# Editing a minibinder against the ATP synthase epsilon chain

The target was the ATP synthase epsilon chain from Candidatus Lambdaproteobacteria.

Target sequence: MSLILEIITPKARMVEVETTEVTLPGELGELGVLAGHIPLLTSLKSGVLRYQSVKETKAFAIHFGFAEIFNNRVTVLAKEAEAGALIDGAHAQAEVQRLHEALNSCEKSSKEEAKLIQELTKAETRLLASKS

Starting binder: MFFKKLIKKKKKKESDKYLKEVAEDILKRWKDRAKDSENFRAAAGDDFFEAFKKFAEEFRKEEEDED

Computed backbone of the complex, before any changes:
Amino acid sequence: MSLILEIITPKARMVEVETTEVTLPGELGELGVLAGHIPLLTSLKSGVLRYQSVKETKAFAIHFGFAEIFNNRVTVLAKEAEAGALIDGAHAQAEVQRLHEALNSCEKSSKEEAKLIQELTKAETRLLASKS
Amino acid sequence: MFFKKLIKKKKKKESDKYLKEVAEDILKRWKDRAKDSENFRAAAGDDFFEAFKKFAEEFRKEEEDED
């Protein structure tokens, strides 16, 4: 049996496909979903979502959201989602470098530091999703 | 080669409305499940549903705030 995967953001439905397996960046760790999975609603942390296309594995960078698993359908509601194939990996790598430098210059234990860590996690996720 | 002529600019706007409904339908479906914890051992906590509710409201805020 197969799953229907939807990835939805406030801007658009990014994906609606049939697949055999989805790997989600769940809050408690990586979550693998196959057909027949029990109903589940969970939050997602910044991370890479992967799913099997007929001939290839596809990846998305997810930057905060939720996933519902119900009746062989995986519905991902994400604040932001980016297809890995469309991410400029060189730009993402440059962002990671810049954010590391900003963190080194930042006052420790500040609100600014917390925000930079969050941005760094997002940039690293984008970099990972851009790699096959 | 491929299709790049997009005539469905209007569909983008309707897609935003549809996305709000999807989020609200999910919230409704799982809200009752949390209330029926005695029927099964659901581990979903109140903080989780509250976070999801706030997430769905962010969709609403971005669309319209007149009226």

All structures and binding outcomes here were predicted by computation, not measured.

## 1. F52L

In the starting binder, F52 on helix 2 rested against target F66 and L77. Versus that design, the F52L variant was predicted to be an equally good binder and was not kept. Leucine held F66 but lost L77, and the binder shifted. New contacts, including a salt bridge from binder R33 to target E68, may have offset the losses.

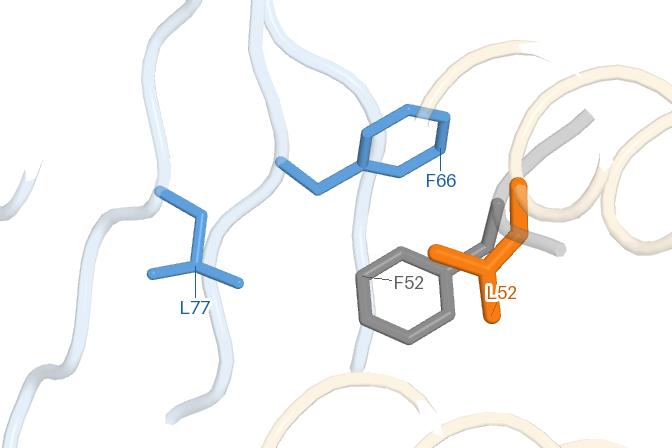
F52L beside target F66 and L77, with the old side chain gray, the new one orange and target residues blue. These views use one predicted model apiece and draw its polar contacts as dashes; a bond that most other predictions lack is treated as absent in the text.

## 2. V22T+F52Y+F55I+F59G

Binder V22 on helix 1 touched target I8, while the helix 2 phenylalanines together covered target T9, P10, F64, F66 and L77 through K79. This variant vs. the current lead: weaker in the prediction. It could not be placed reliably on the target. Losing so much nonpolar surface plausibly hurt, but no single edit could be blamed.

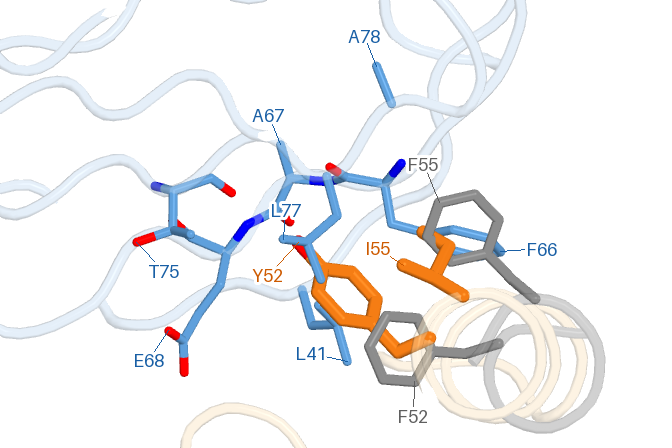
F55I and F52Y laid onto the earlier pose, with target L41, F66, A67, E68, T75, L77 and A78.

## 3. E62K

Binder E62 on helix 2 only grazed target P10. When E62K was introduced, the modelled complex was about as tight, so the starting design stayed. Lysine settled against P10, but binder E58 lost its salt bridge to target K79, perhaps cancelling any benefit.

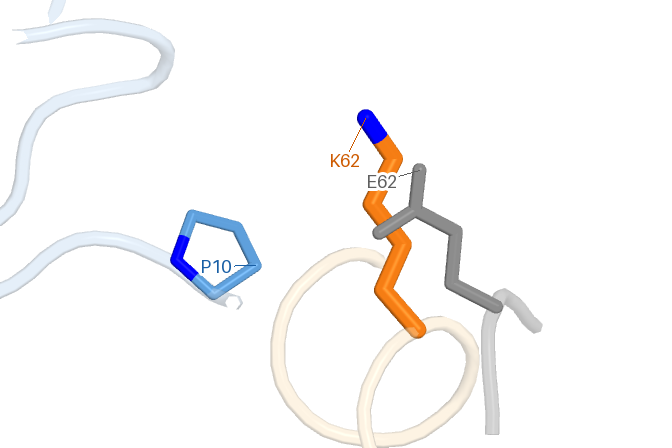
E62K beside target P10.

## 4. Y18D+D25I+F48T

On helix 1, Y18 leaned on target R13 and D25 had no lasting partner. On helix 2, F48 contacted target L41, T42, S43 and F66. The predicted verdict on this variant: a gain, making it the current lead.

D18 only brushed R13, I25 stayed uninvolved, and T48 kept L41 and T42, while binder A51 now reached F66. The smaller threonine may have let helix 2 sit closer, though the edits were not tested separately.

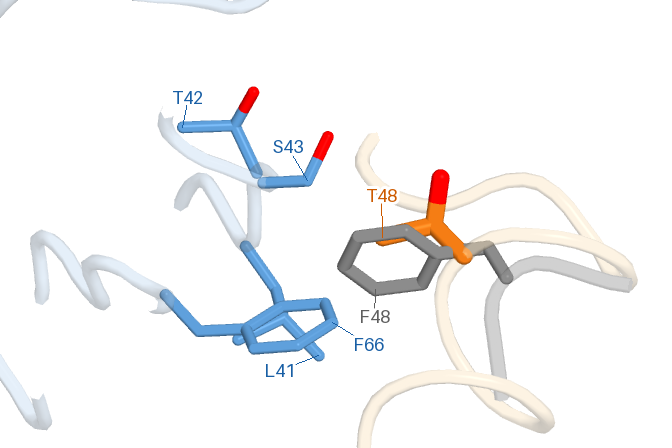
F48T with target L41, T42, S43 and F66.

## 5. A51L

Binder A51 on helix 2 lay against target F66. So, the A51L variant versus the current lead: they were predicted to bind about the same, and alanine stayed. Leucine also touched only F66, so its extra bulk apparently added little.

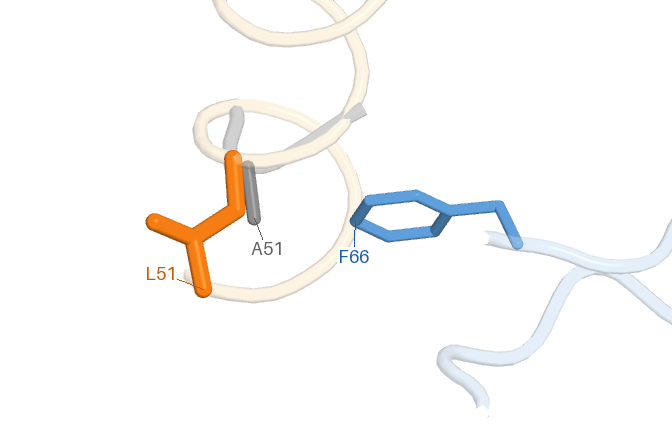
A51L beside target F66.

## 6. E63L

E63, late in binder helix 2, had no consistent contact with the target. Versus the current lead, the E63L variant was predicted to be the stronger binder and was carried forward. Leucine met target P10, and the binder shifted, bringing its I26 and L27 onto target L77. Proline's nonpolar ring probably suited a hydrophobic neighbor better than a charged one.

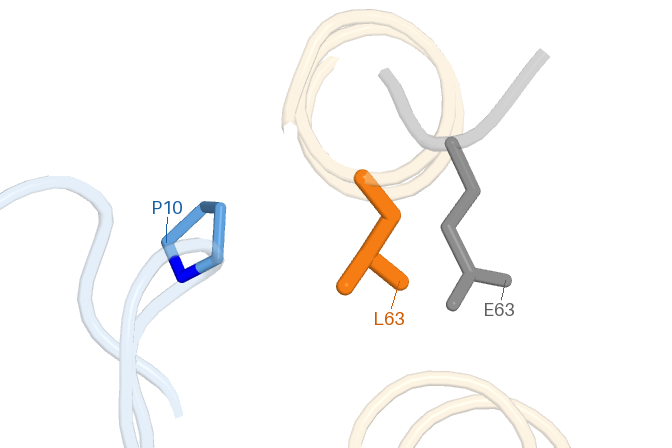
E63L beside target P10.

## 7. V22A

Binder V22 now only skimmed target E6, I8 and R13. V22A vs. the current lead: equivalent in the model, and not retained. Alanine still lightly touched I8 and R13, suggesting that this position contributed little.

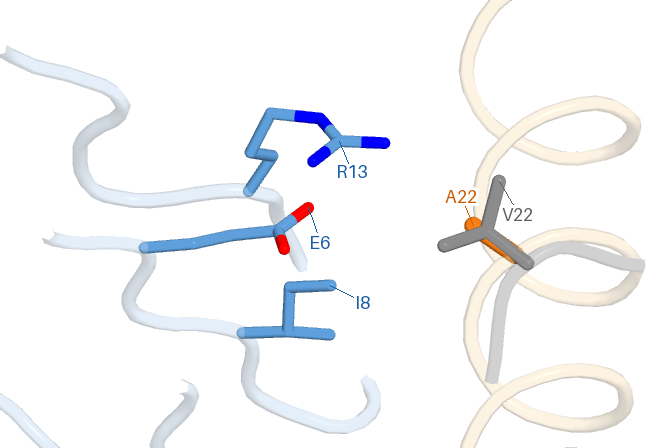
V22A with target E6, I8 and R13.

## 8. L63F

Binder L63 sat against target P10. When L63F was introduced, predicted binding was essentially no different, and leucine stayed. Phenylalanine also covered P10, so nonpolar character seemed to matter more here than exact shape.

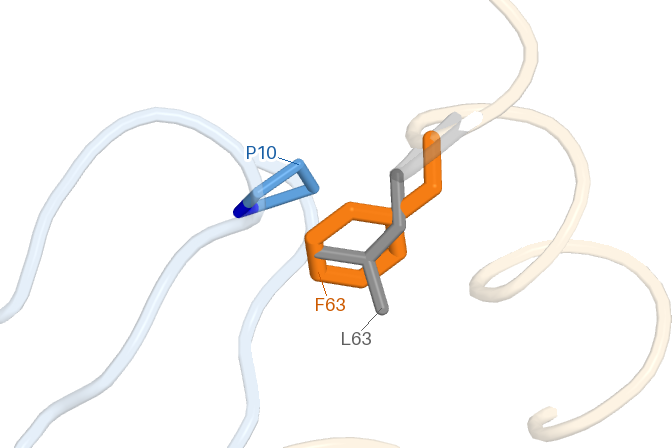
L63F beside target P10.

## 9. F52W

At this stage, binder F52 contacted only target F66. The computed verdict on F52W: a loss. Tryptophan reached target L41 as well, but binder A51 came off F66 and binder F59 came off target A78. The larger ring may have crowded its neighbors away from the surface.

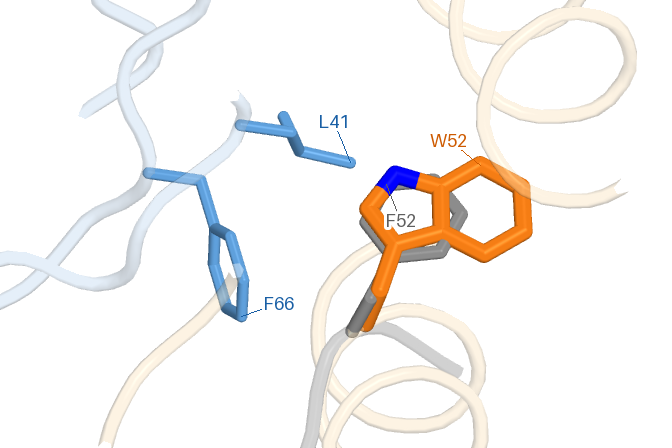
F52W with target L41 and F66.

## 10. L27Y+A43T+F59T

L27 on helix 1 touched target L77, A43 on the binder's strand touched target L40, and F59 spanned target I8, T9, P10, L77 and A78. So, this variant versus the current lead: the variant was predicted to bind more weakly.

The binder shifted, leaving Y27 without a stable partner, T43 only grazing the target, and T59 holding just P10. Losing the broadly engaged F59 ring was a plausible cause, although all three positions gave up contact.

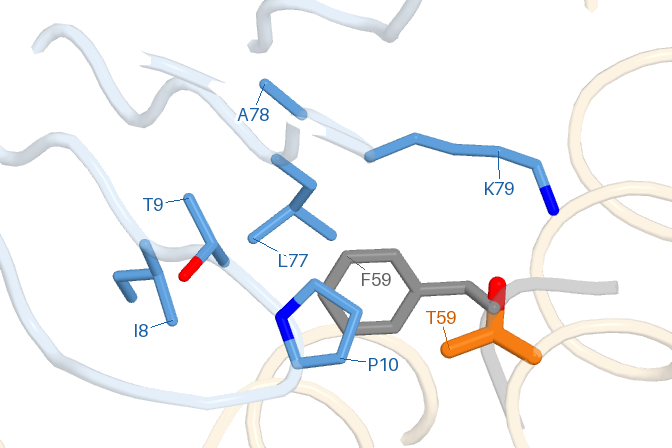
F59T with target I8, T9, P10, L77, A78 and K79.

## 11. F52L

Binder F52, still against target F66, was changed to leucine again. Versus the current lead, the F52L variant was the stronger binder in the prediction and replaced it.

Leucine kept F66, while the backbone of binder A43 gained hydrogen bonds to the target L41 backbone and to target T42. A smaller residue may have let the binder's strand close against the target's. The same edit was neutral in variant 1, so its benefit apparently depended on the edits adopted since.

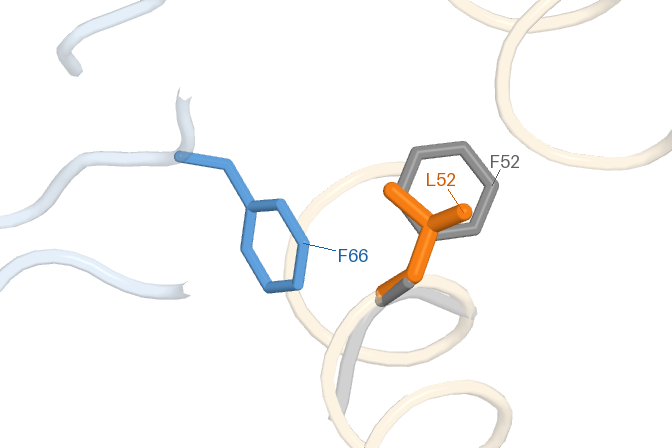
F52L beside target F66.

## 12. D16P+A43Y+F49V+E50D

Binder A43 hydrogen-bonded through its backbone to target L41 and T42. D16 on helix 1 and F49 and E50 on helix 2 had no persistent target partners. This variant vs. the current lead: stronger as modelled, so all four edits were kept.

Y43 lay against target L28, L40 and T42 and extended the backbone pairing to target S43. Binder E14 also gained a salt bridge to target R13. The other edited residues stayed off the interface, making tyrosine the likeliest contributor, though indirect effects could not be excluded.

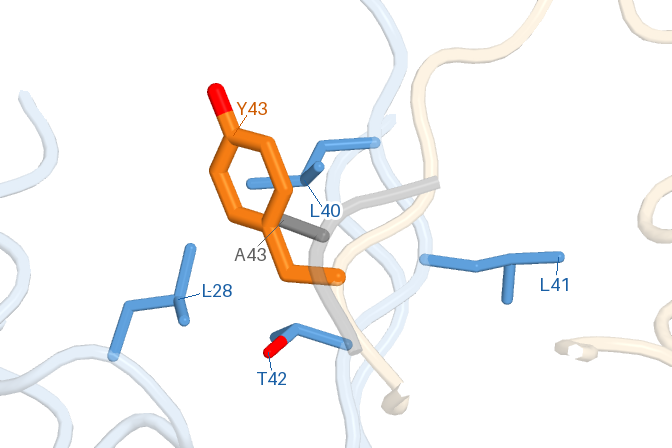
A43Y with target L28, L40, L41 and T42.

## 13. F3W

F3, in a loop near the binder's N-terminus, did not engage the target. When F3W was introduced, the predicted complex was about as tight, and the edit was dropped. Tryptophan found no partner either, which probably explained the tie.

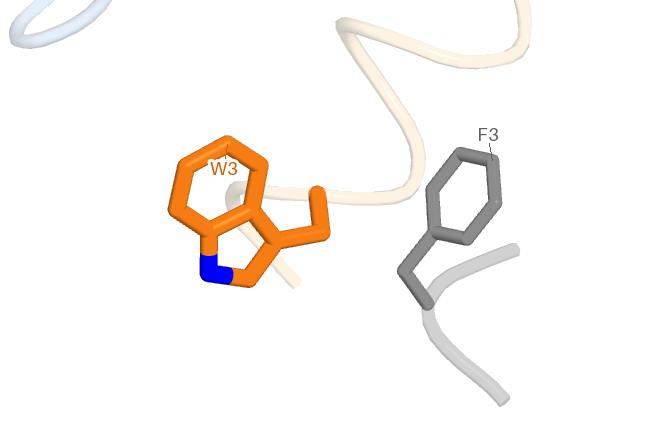
F3W with the old binder laid onto the new pose and no target residue close enough to draw.

## 14. L63K

Binder L63 covered target P10. The predicted verdict on L63K: a large loss. Lysine made no lasting contact, the binder moved, and its E14 lost the salt bridge to target R13. With glutamate and lysine both trailing leucine, and phenylalanine matching it, this site appeared to favor a hydrophobic residue over either charge.

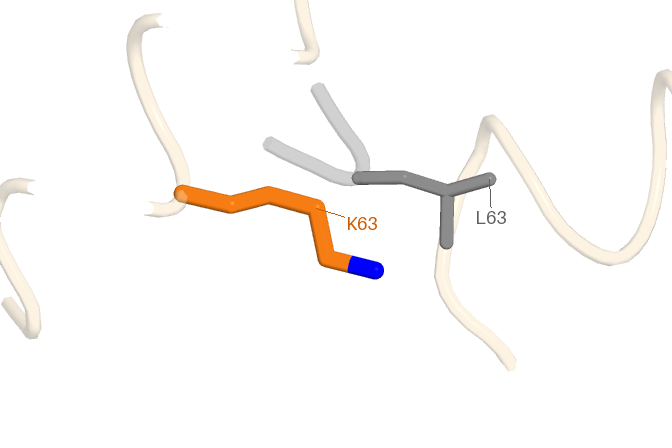
L63K with the old binder laid onto the new pose and no target residue near enough to show.

## 15. R41K

R41 on the binder's strand touched target I38 and paired with the backbone of target P39 and L41. So, the R41K variant versus the current lead: they were expected to bind alike, and arginine stayed. Lysine preserved all these contacts, as might be expected of a similar side chain at a backbone-paired position.

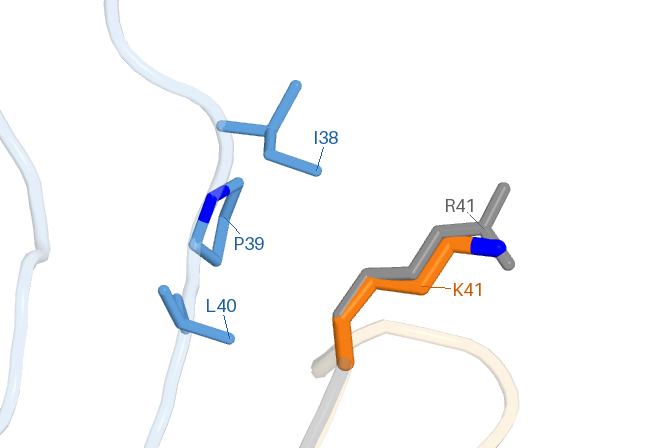
R41K with target I38, P39 and L40.

## 16. R33L+Y43H+F59R+E66N

R33 on helix 1 formed a salt bridge with target E68 and touched target F70. Y43 paired with the target strand, F59 covered the patch around target P10 and L77, and E66 on helix 2 met target P10 and K11. Versus the current lead, this variant was predicted to be a far weaker binder.

In the shifted complex, L33 only brushed F70, H43 paired with target P39 and L41 instead of L41 and S43, and N66 disengaged. R59 sat near target K79, another positive charge. Repulsion, lost packing and altered strand pairing could all have contributed.

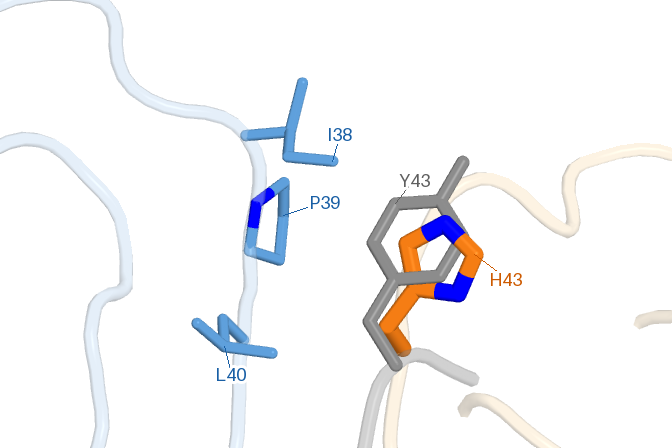
Y43H with target I38, P39 and L40, the old binder laid onto the new pose.

## 17. L19P

Binder L19 on helix 1 contacted target P10, K11 and A12. L19P vs. the current lead: weaker by prediction. Proline kept K11 and A12 but lost P10, and binder E14 let go of target R13. Lacking a backbone amide hydrogen, proline may also have distorted the helix.

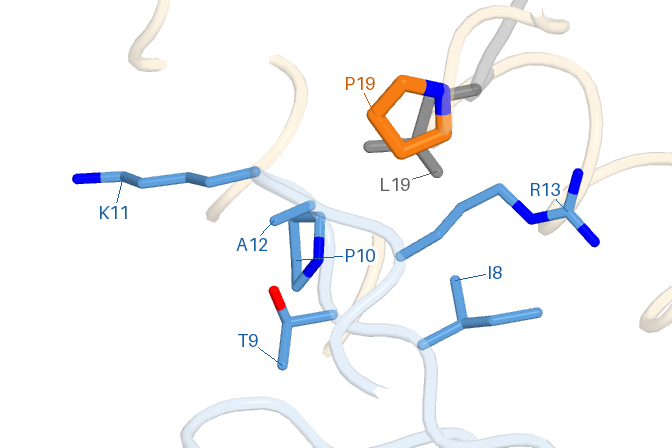
L19P with target I8, T9, P10, K11, A12 and R13.

## 18. W30G

Binder W30 on helix 1 nestled among target L41, F66, A67, E68, T75 and L77, hydrogen-bonding to E68. When W30G was introduced, the complex was predicted to be far weaker, and no dependable binding arrangement emerged. Glycine probably removed a central anchor and may have loosened the helix too.

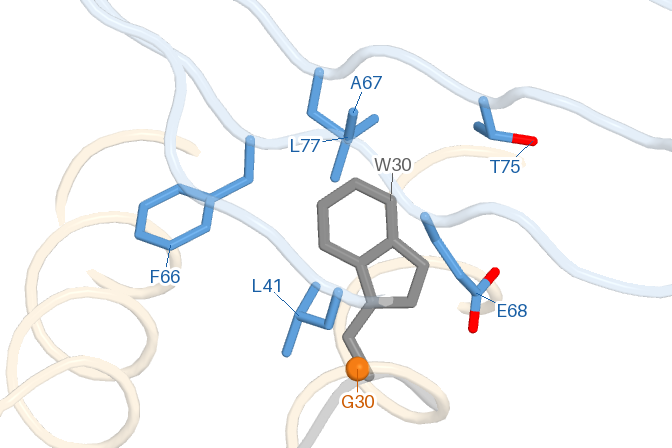
W30G with target L41, F66, A67, E68, T75 and L77.

## 19. A34I

Binder A34, a helical turn beyond W30, scarcely reached target L41. The computed verdict on A34I: a gain, and it was kept. Isoleucine contacted both L41 and target F66, likely filling hydrophobic space that alanine had left open.

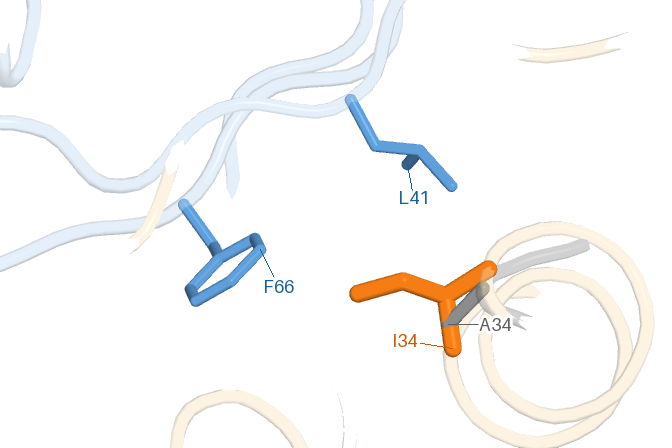
A34I with target L41 and F66.

## What this target wants from a binder

The best design was variant 19, predicted to bind far better than the start, with a confidently modelled interface. It carried D16P+Y18D+D25I+A34I+A43Y+F48T+F49V+E50D+F52L+E63L.

Final binder: MFFKKLIKKKKKKESPKDLKEVAEIILKRWKDRIKDSENFRAYAGDDTVDALKKFAEEFRKELEDED

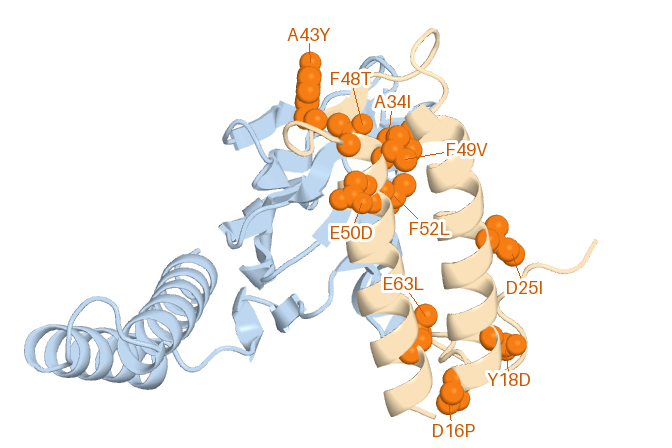
The final complex, with the target pale blue, the binder pale orange and side chains that differ from the start as orange spheres.

The predictions favored hydrophobic coverage of target L41, F66 and L77. On the binder, that meant tryptophan at 30, isoleucine at 34 and, in the later background, leucine at 52. Phenylalanines at 55 and 59 made broad contacts, though they were replaced only alongside other edits. Target P10 was best served by leucine or phenylalanine at binder position 63.

The favored design also paired binder residues 41 and 43 with the backbone of target P39, L41 and S43, with arginine or lysine acceptable at 41 and tyrosine adding packing at 43. Its salt bridges joined binder R29 and R33 to target E68, binder E14 to target R13, and binder E58 to target K79, though none was tested alone.

The predictions argued against glycine at binder position 30, proline at 19, tryptophan at 52 and a charge at 63. Less directly, they also disfavored small or positive residues at 59.